User: The target is the head-to-tail stopper from Caudoviricetes. How can a small helical binder grip a site that mixes nonpolar side chains and charges with exposed backbone, whose polar groups need partners once water is displaced?

Target: MTPKPLRVFVYWNLHRKMWSVKALEGPDKGRVVLRTNGPVVLRRVTAKVSEAGRQRVLREGKKNVHAGIVGEYMGGSAAALTPDARLVTYRPYLQGHFTYTDDGSKYEGSDLAILDNKRVYVA

Starting 71-residue minibinder: MKPTIDEVLRAMEEQQREFVRNLEENRKNGGDKAELRFLIQAFKQETYWFIELLKKAARRDASSGSSSSSQ

Reply: It has to cover the nonpolar patches while satisfying the polar groups it buries. Its first helix lies against target residues 76 to 81, while its second crosses the target's strands and N-terminal loop. All structures and outcomes here come from computation, not experiment. Each trial is compared with the parent, the best design so far.

User: Assess whether glutamine in place of Asp32, in the binder's loop, with tryptophan in place of Gln41, in its second helix, damages binding.

Reply: It does; predicted binding suffers, and the pair is dropped. Tryptophan keeps the contact with target Leu6 and adds Tyr73, but neutral glutamine loses the salt bridge to target Arg31. Binder Glu35 gains a salt bridge to target Arg35, while the first helix loses contacts with target Gly76 and Ser77. Neither edit can be blamed alone.

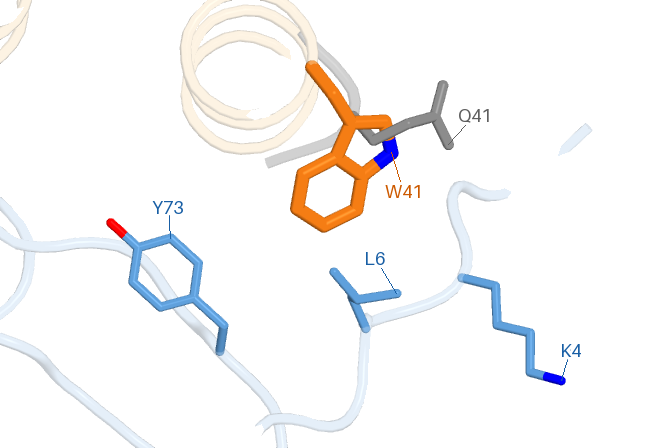
Tryptophan in place of Gln41 near target Lys4, Leu6 and Tyr73, with the old side chain gray, the new one orange and target residues blue. The close-ups each come from a single predicted structure, whose polar contacts are dashed; some don't hold up in repeat predictions, and the text doesn't count them.

User: Does histidine in place of Gln41 compromise recognition of the target?

Reply: No, predicted recognition improves, and this becomes the parent. Histidine still rests against target Leu6 and adds a hydrogen bond to the backbone of target Lys4. Its compact, polar ring probably suits a spot where a nonpolar side chain adjoins exposed backbone.

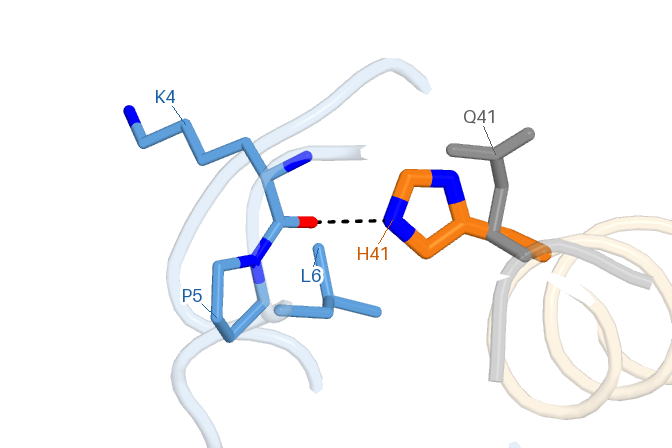
Histidine in place of Gln41, with target Lys4, Pro5 and Leu6.

User: Does methionine in place of Gln45, one turn further along, strengthen or weaken the complex?

Reply: It weakens the modelled complex, so glutamine stays. Both side chains touch target Pro3, Pro5 and Met74, so the greasier one finds no new partner. Elsewhere, binder Glu18 loses its bond to target Gly76 and binder Glu35 leaves target Val33, suggesting a subtle shift in seating.

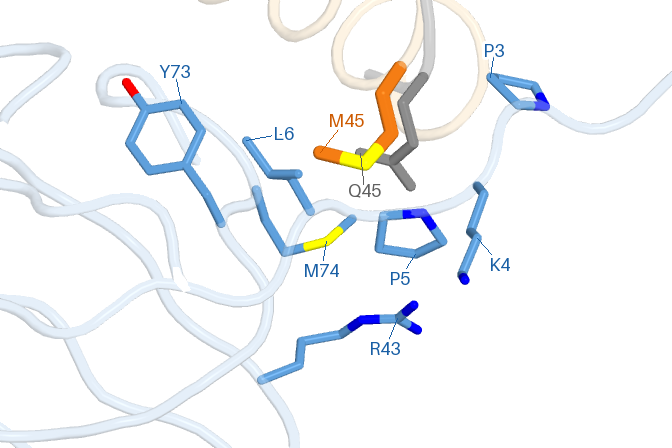
Methionine in place of Gln45, with target residues including Pro3, Pro5 and Met74.

User: Give me a call on lysine in place of Gln15, in the first helix: keep, cut, or indifferent?

Reply: Cut; predicted binding is far worse. Glutamine only grazes target Ser77, and the lysine variant has no reliable placement on the target. A long cationic side chain may be unwelcome here, but the contacts cannot establish why.

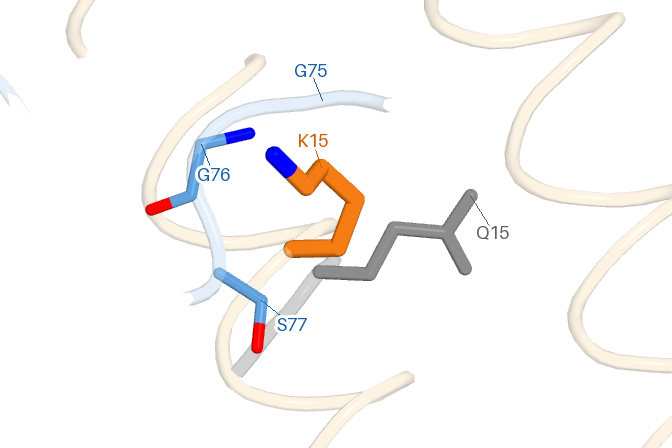
Lysine in place of Gln15, with target Gly75, Gly76 and Ser77.

User: Assess whether aspartate in place of Glu18 damages binding.

Reply: It does, severely in the prediction, so glutamate stays. From the first helix, glutamate hydrogen-bonds to the backbone of target Gly76 and Ser77. Aspartate bonds only to Ser77, as does the backbone of binder Gln15 now. The charge is unchanged, so the likely problem is reach: one carbon shorter, the acid no longer engages both backbone groups.

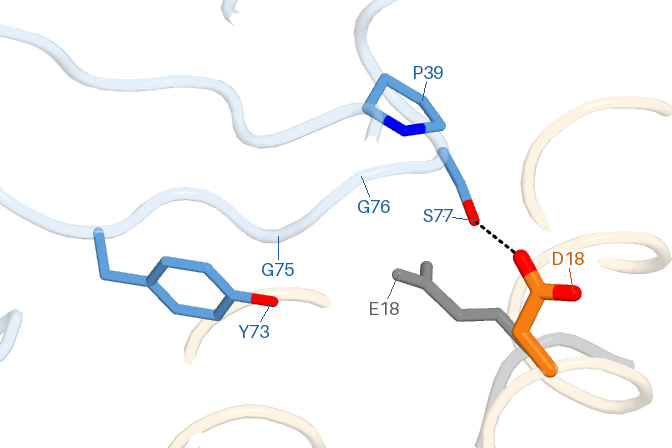
Aspartate in place of Glu18, with target residues including Gly76 and Ser77.

User: Does asparagine in place of Glu7, early in the first helix, compromise recognition?

Reply: Yes, predicted recognition is compromised, and the edit is dropped. Either residue merely brushes target Leu81, so contacts don't explain the loss. Asparagine's poorer tendency to form helices may contribute.

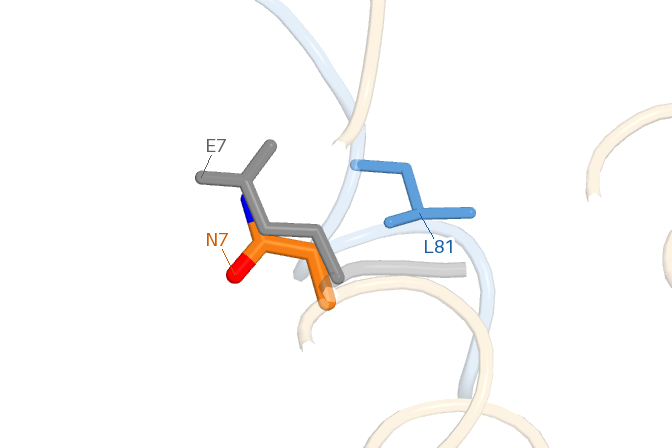
Asparagine in place of Glu7, with target Leu81.

User: Does serine in place of Glu14 strengthen or weaken the complex?

Reply: It is predicted to weaken it, so the parent stands. Glutamate lies against target Ser77, which serine scarcely reaches. Binder Gln15 and Glu18 form new bonds to that residue, but Glu18 loses its hold on the Ser77 backbone. The longer side chain seems to help seat the first helix.

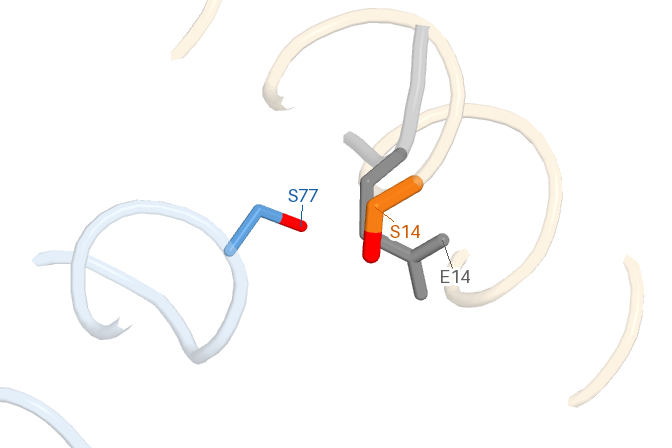
Serine in place of Glu14, with target Ser77.

User: Keep, cut, or indifferent on leucine in place of Phe38, in the second helix?

Reply: Indifferent; predicted binding is flat, and phenylalanine remains. Its ring covers target Leu6, Val8, Val33, Leu34 and Tyr73, while leucine retains only the last three. Binder Glu18 also loses its backbone bonds, but new packing by binder Gln15, His41 and Lys44 may compensate. This hydrophobic patch apparently accepts a nonaromatic partner.

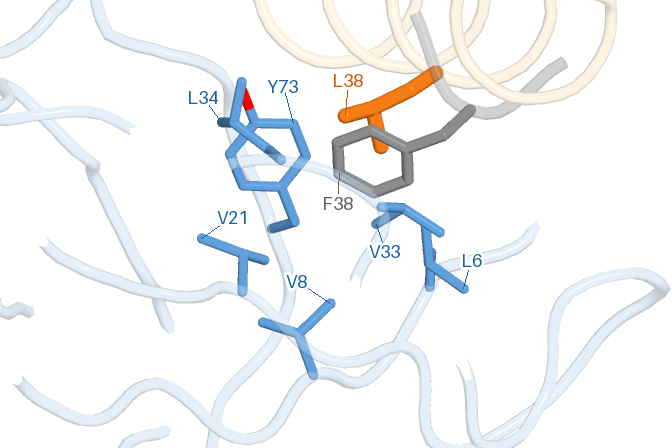
Leucine in place of Phe38, with target residues including Leu6, Val8, Val33, Leu34 and Tyr73.

User: Assess whether alanine in place of Glu35 together with tyrosine in place of Trp49, both in the second helix, damages binding.

Reply: It doesn't; predicted binding improves, and both enter the parent. Alanine largely gives up glutamate's contact with target Val33. Tyrosine keeps tryptophan's contact with target Met74 but loses Ala78, and the backbone of binder Ala11 gains a hydrogen bond to target Ser77. Less bulk may let the helices settle better, though the credit cannot be divided between the edits.

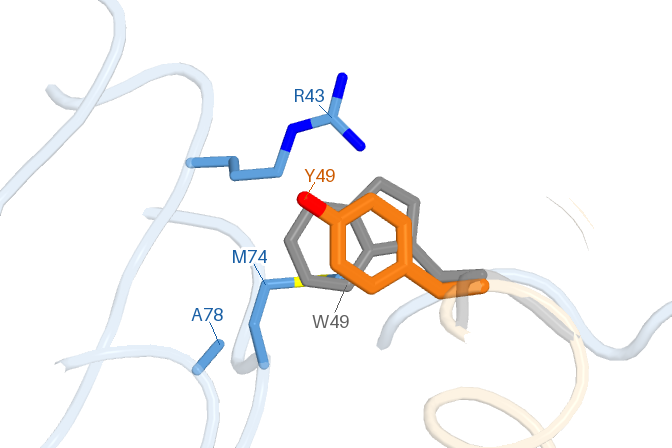
Tyrosine in place of Trp49, with target Arg43, Met74 and Ala78.

User: Does leucine in place of His41 with methionine in place of Tyr49 compromise recognition?

Reply: Yes, predicted recognition falls sharply, and neither is kept. Leucine still meets target Leu6, but its side chain cannot bond to the Lys4 backbone. Methionine touches target Met74 and also Ala78, yet binder Ala11 loses its bond to target Ser77. Lost hydrogen bonds may outweigh the added nonpolar contact, but this trial cannot separate the edits.

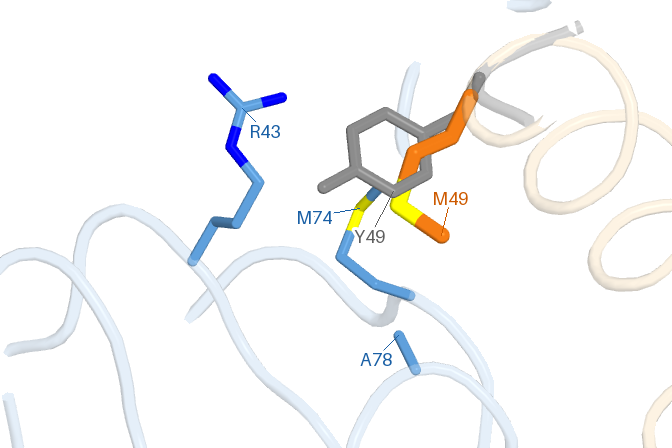
Methionine in place of Tyr49, with target Arg43, Met74 and Ala78.

User: Does leucine in place of Phe50, in the second helix, strengthen or weaken the complex?

Reply: It greatly weakens the modelled complex, so phenylalanine stays. The ring presses on target Ala78 and Leu81, whereas leucine just skims Ser77. Binder Glu46 trades its bond to the target Gly75 backbone for one to Ser77, and binder Ala11 loses its Ser77 bond. The ring probably fills a space that leucine cannot.

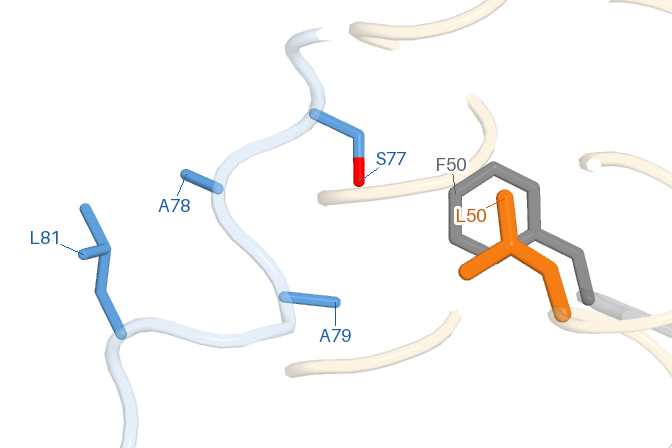
Leucine in place of Phe50, with target Ser77, Ala78, Ala79 and Leu81.

User: What is the call on alanine in place of Lys44, in the same helix?

Reply: Cut; computed binding worsens greatly. Both residues have only glancing contact with target Pro3, which leaves the result unexplained. Lysine's charge might matter at longer range or within the binder.

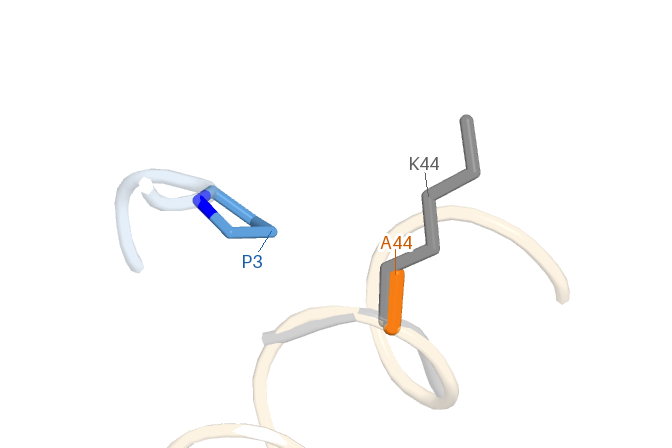
Alanine in place of Lys44, with target Pro3.

User: Assess whether methionine in place of Tyr49, on its own, damages binding.

Reply: It does; predicted binding suffers badly, so tyrosine stays. Methionine hardly touches target Met74 here, and binder Gln45 loses that contact too. Despite small gains elsewhere, the first helix loses packing on target Leu81 and a bond to the Ser77 backbone. This edit could account for the earlier pair's loss, and a rigid ring seems to support this region better than a flexible chain.

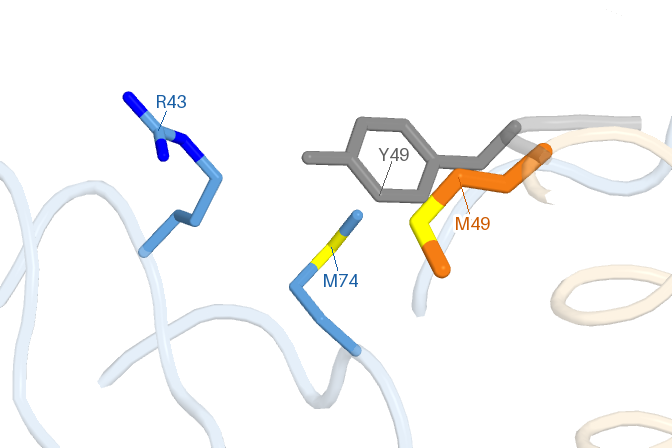
Methionine in place of Tyr49, with target Arg43 and Met74.

User: Does asparagine in place of Ala11 with leucine in place of Glu14 compromise recognition?

Reply: Yes, heavily in the prediction, and both are discarded. Alanine packs against target Leu81 and bonds through its backbone to Ser77; asparagine loses both and meets target Ala79 instead. Leucine keeps little of glutamate's contact with Ser77. The first helix appears displaced, and either edit could be responsible.

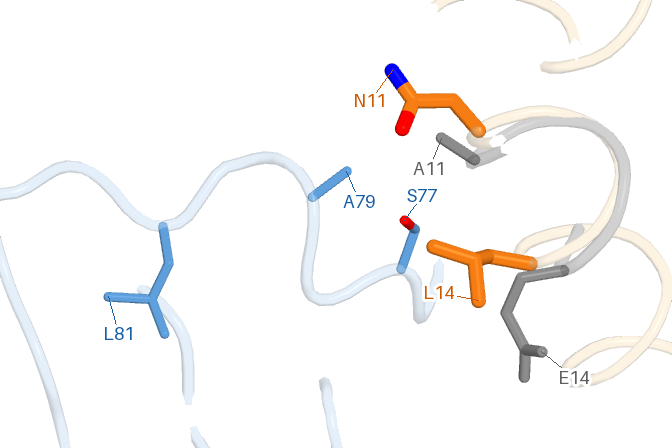
Asparagine in place of Ala11 and leucine in place of Glu14, with target Ser77, Ala79 and Leu81.

User: Does valine in place of Ala11 strengthen or weaken the complex?

Reply: It strengthens the modelled complex, making a new parent. Valine preserves the backbone bond to target Ser77 and the contact with Leu81, and adds packing against Ser77. Binder His41 also reaches target Pro3. Two extra methyl groups plausibly fill spare room without disturbing the helix.

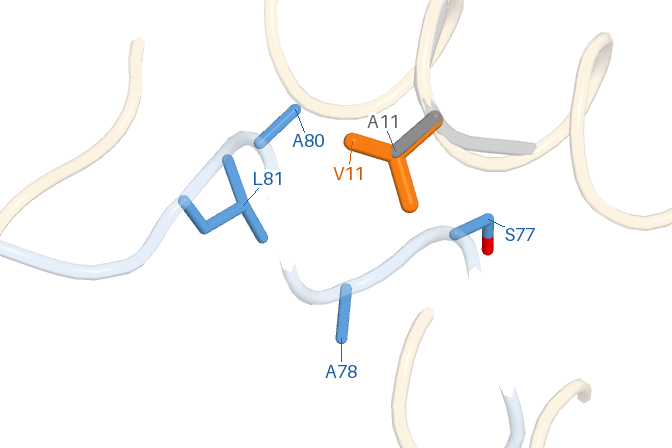
Valine in place of Ala11, with target Ser77, Ala78, Ala80 and Leu81.

User: Keep, cut, or indifferent on arginine in place of Glu7?

Reply: Indifferent; predicted binding barely moves, so glutamate remains. Arginine lies against target Leu81, which glutamate only brushes, while binder His41 loses target Pro3. Since reversing the charge is tolerated, asparagine's earlier cost probably reflects length or helix preference.

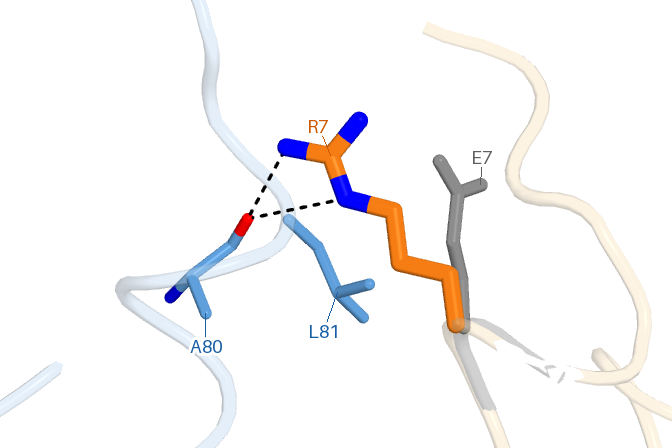
Arginine in place of Glu7, with target Ala80 and Leu81.

User: Assess whether glutamate in place of Tyr48, in the second helix, damages binding.

Reply: It doesn't; predicted binding is stable, and the parent is retained. Tyrosine covers target Thr2 and Pro3, while glutamate touches only Thr2. The ring's contact with this end of the target seems dispensable.

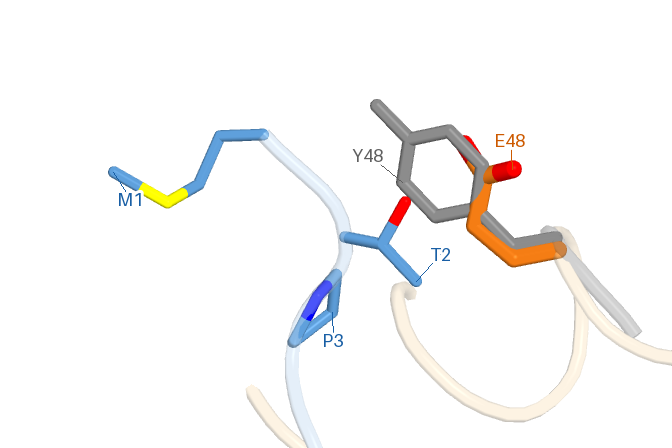
Glutamate in place of Tyr48, with target Met1, Thr2 and Pro3.

User: Does valine in place of the binder's Met1 with tryptophan in place of Asp32 compromise recognition?

Reply: Yes, predicted recognition is far poorer, and the pair is dropped. In the parent, methionine touches target Leu81 and aspartate forms the salt bridge with target Arg31. Tryptophan cannot supply that charge, but the variant has no trustworthy pose, so the cause remains uncertain.

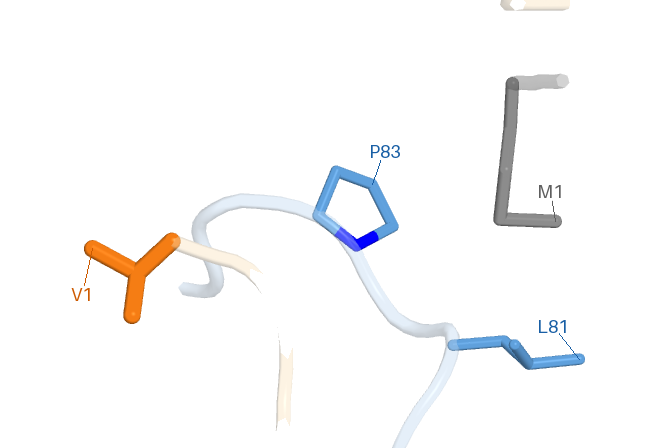
Valine in place of Met1, laid onto the parent's pose, with target Leu81 and Pro83.

User: Which design comes out best, and what does this target want?

Reply: The best carries Val11, Ala35, His41 and Tyr49. Its interface is confidently modelled, and it is predicted to bind far better than the start.

Final binder: MKPTIDEVLRVMEEQQREFVRNLEENRKNGGDKAALRFLIHAFKQETYYFIELLKKAARRDASSGSSSSSQ

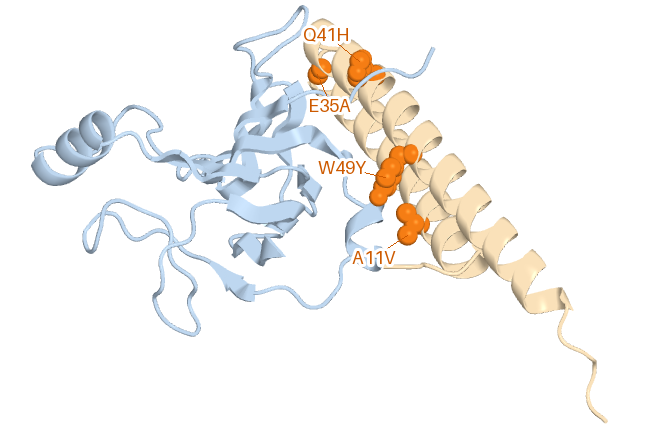
The final complex, with the target pale blue, the binder pale orange and side chains that differ from the start as orange spheres.

The predictions favor close packing around target residues 74 to 81: a small hydrophobe at binder position 11, ideally valine among those tried, and aromatic rings at 49 and 50. They favor polar partners for exposed target backbone, with binder Glu18 reaching Gly76 and Ser77, and binder His41 reaching Lys4. Binder Phe38 covers the hydrophobic strands, though leucine also serves, and positions 7 and 48 allow some variety.

They also favor retaining binder Glu14, Gln15, Lys44 and Gln45, and probably Asp32 opposite target Arg31, although that residue is never changed alone. The edits to avoid are shortening the side chains at 14, 18 or 44, replacing the rings at 49 or 50 with aliphatic chains, and introducing asparagine at 7, lysine at 15 or methionine at 45.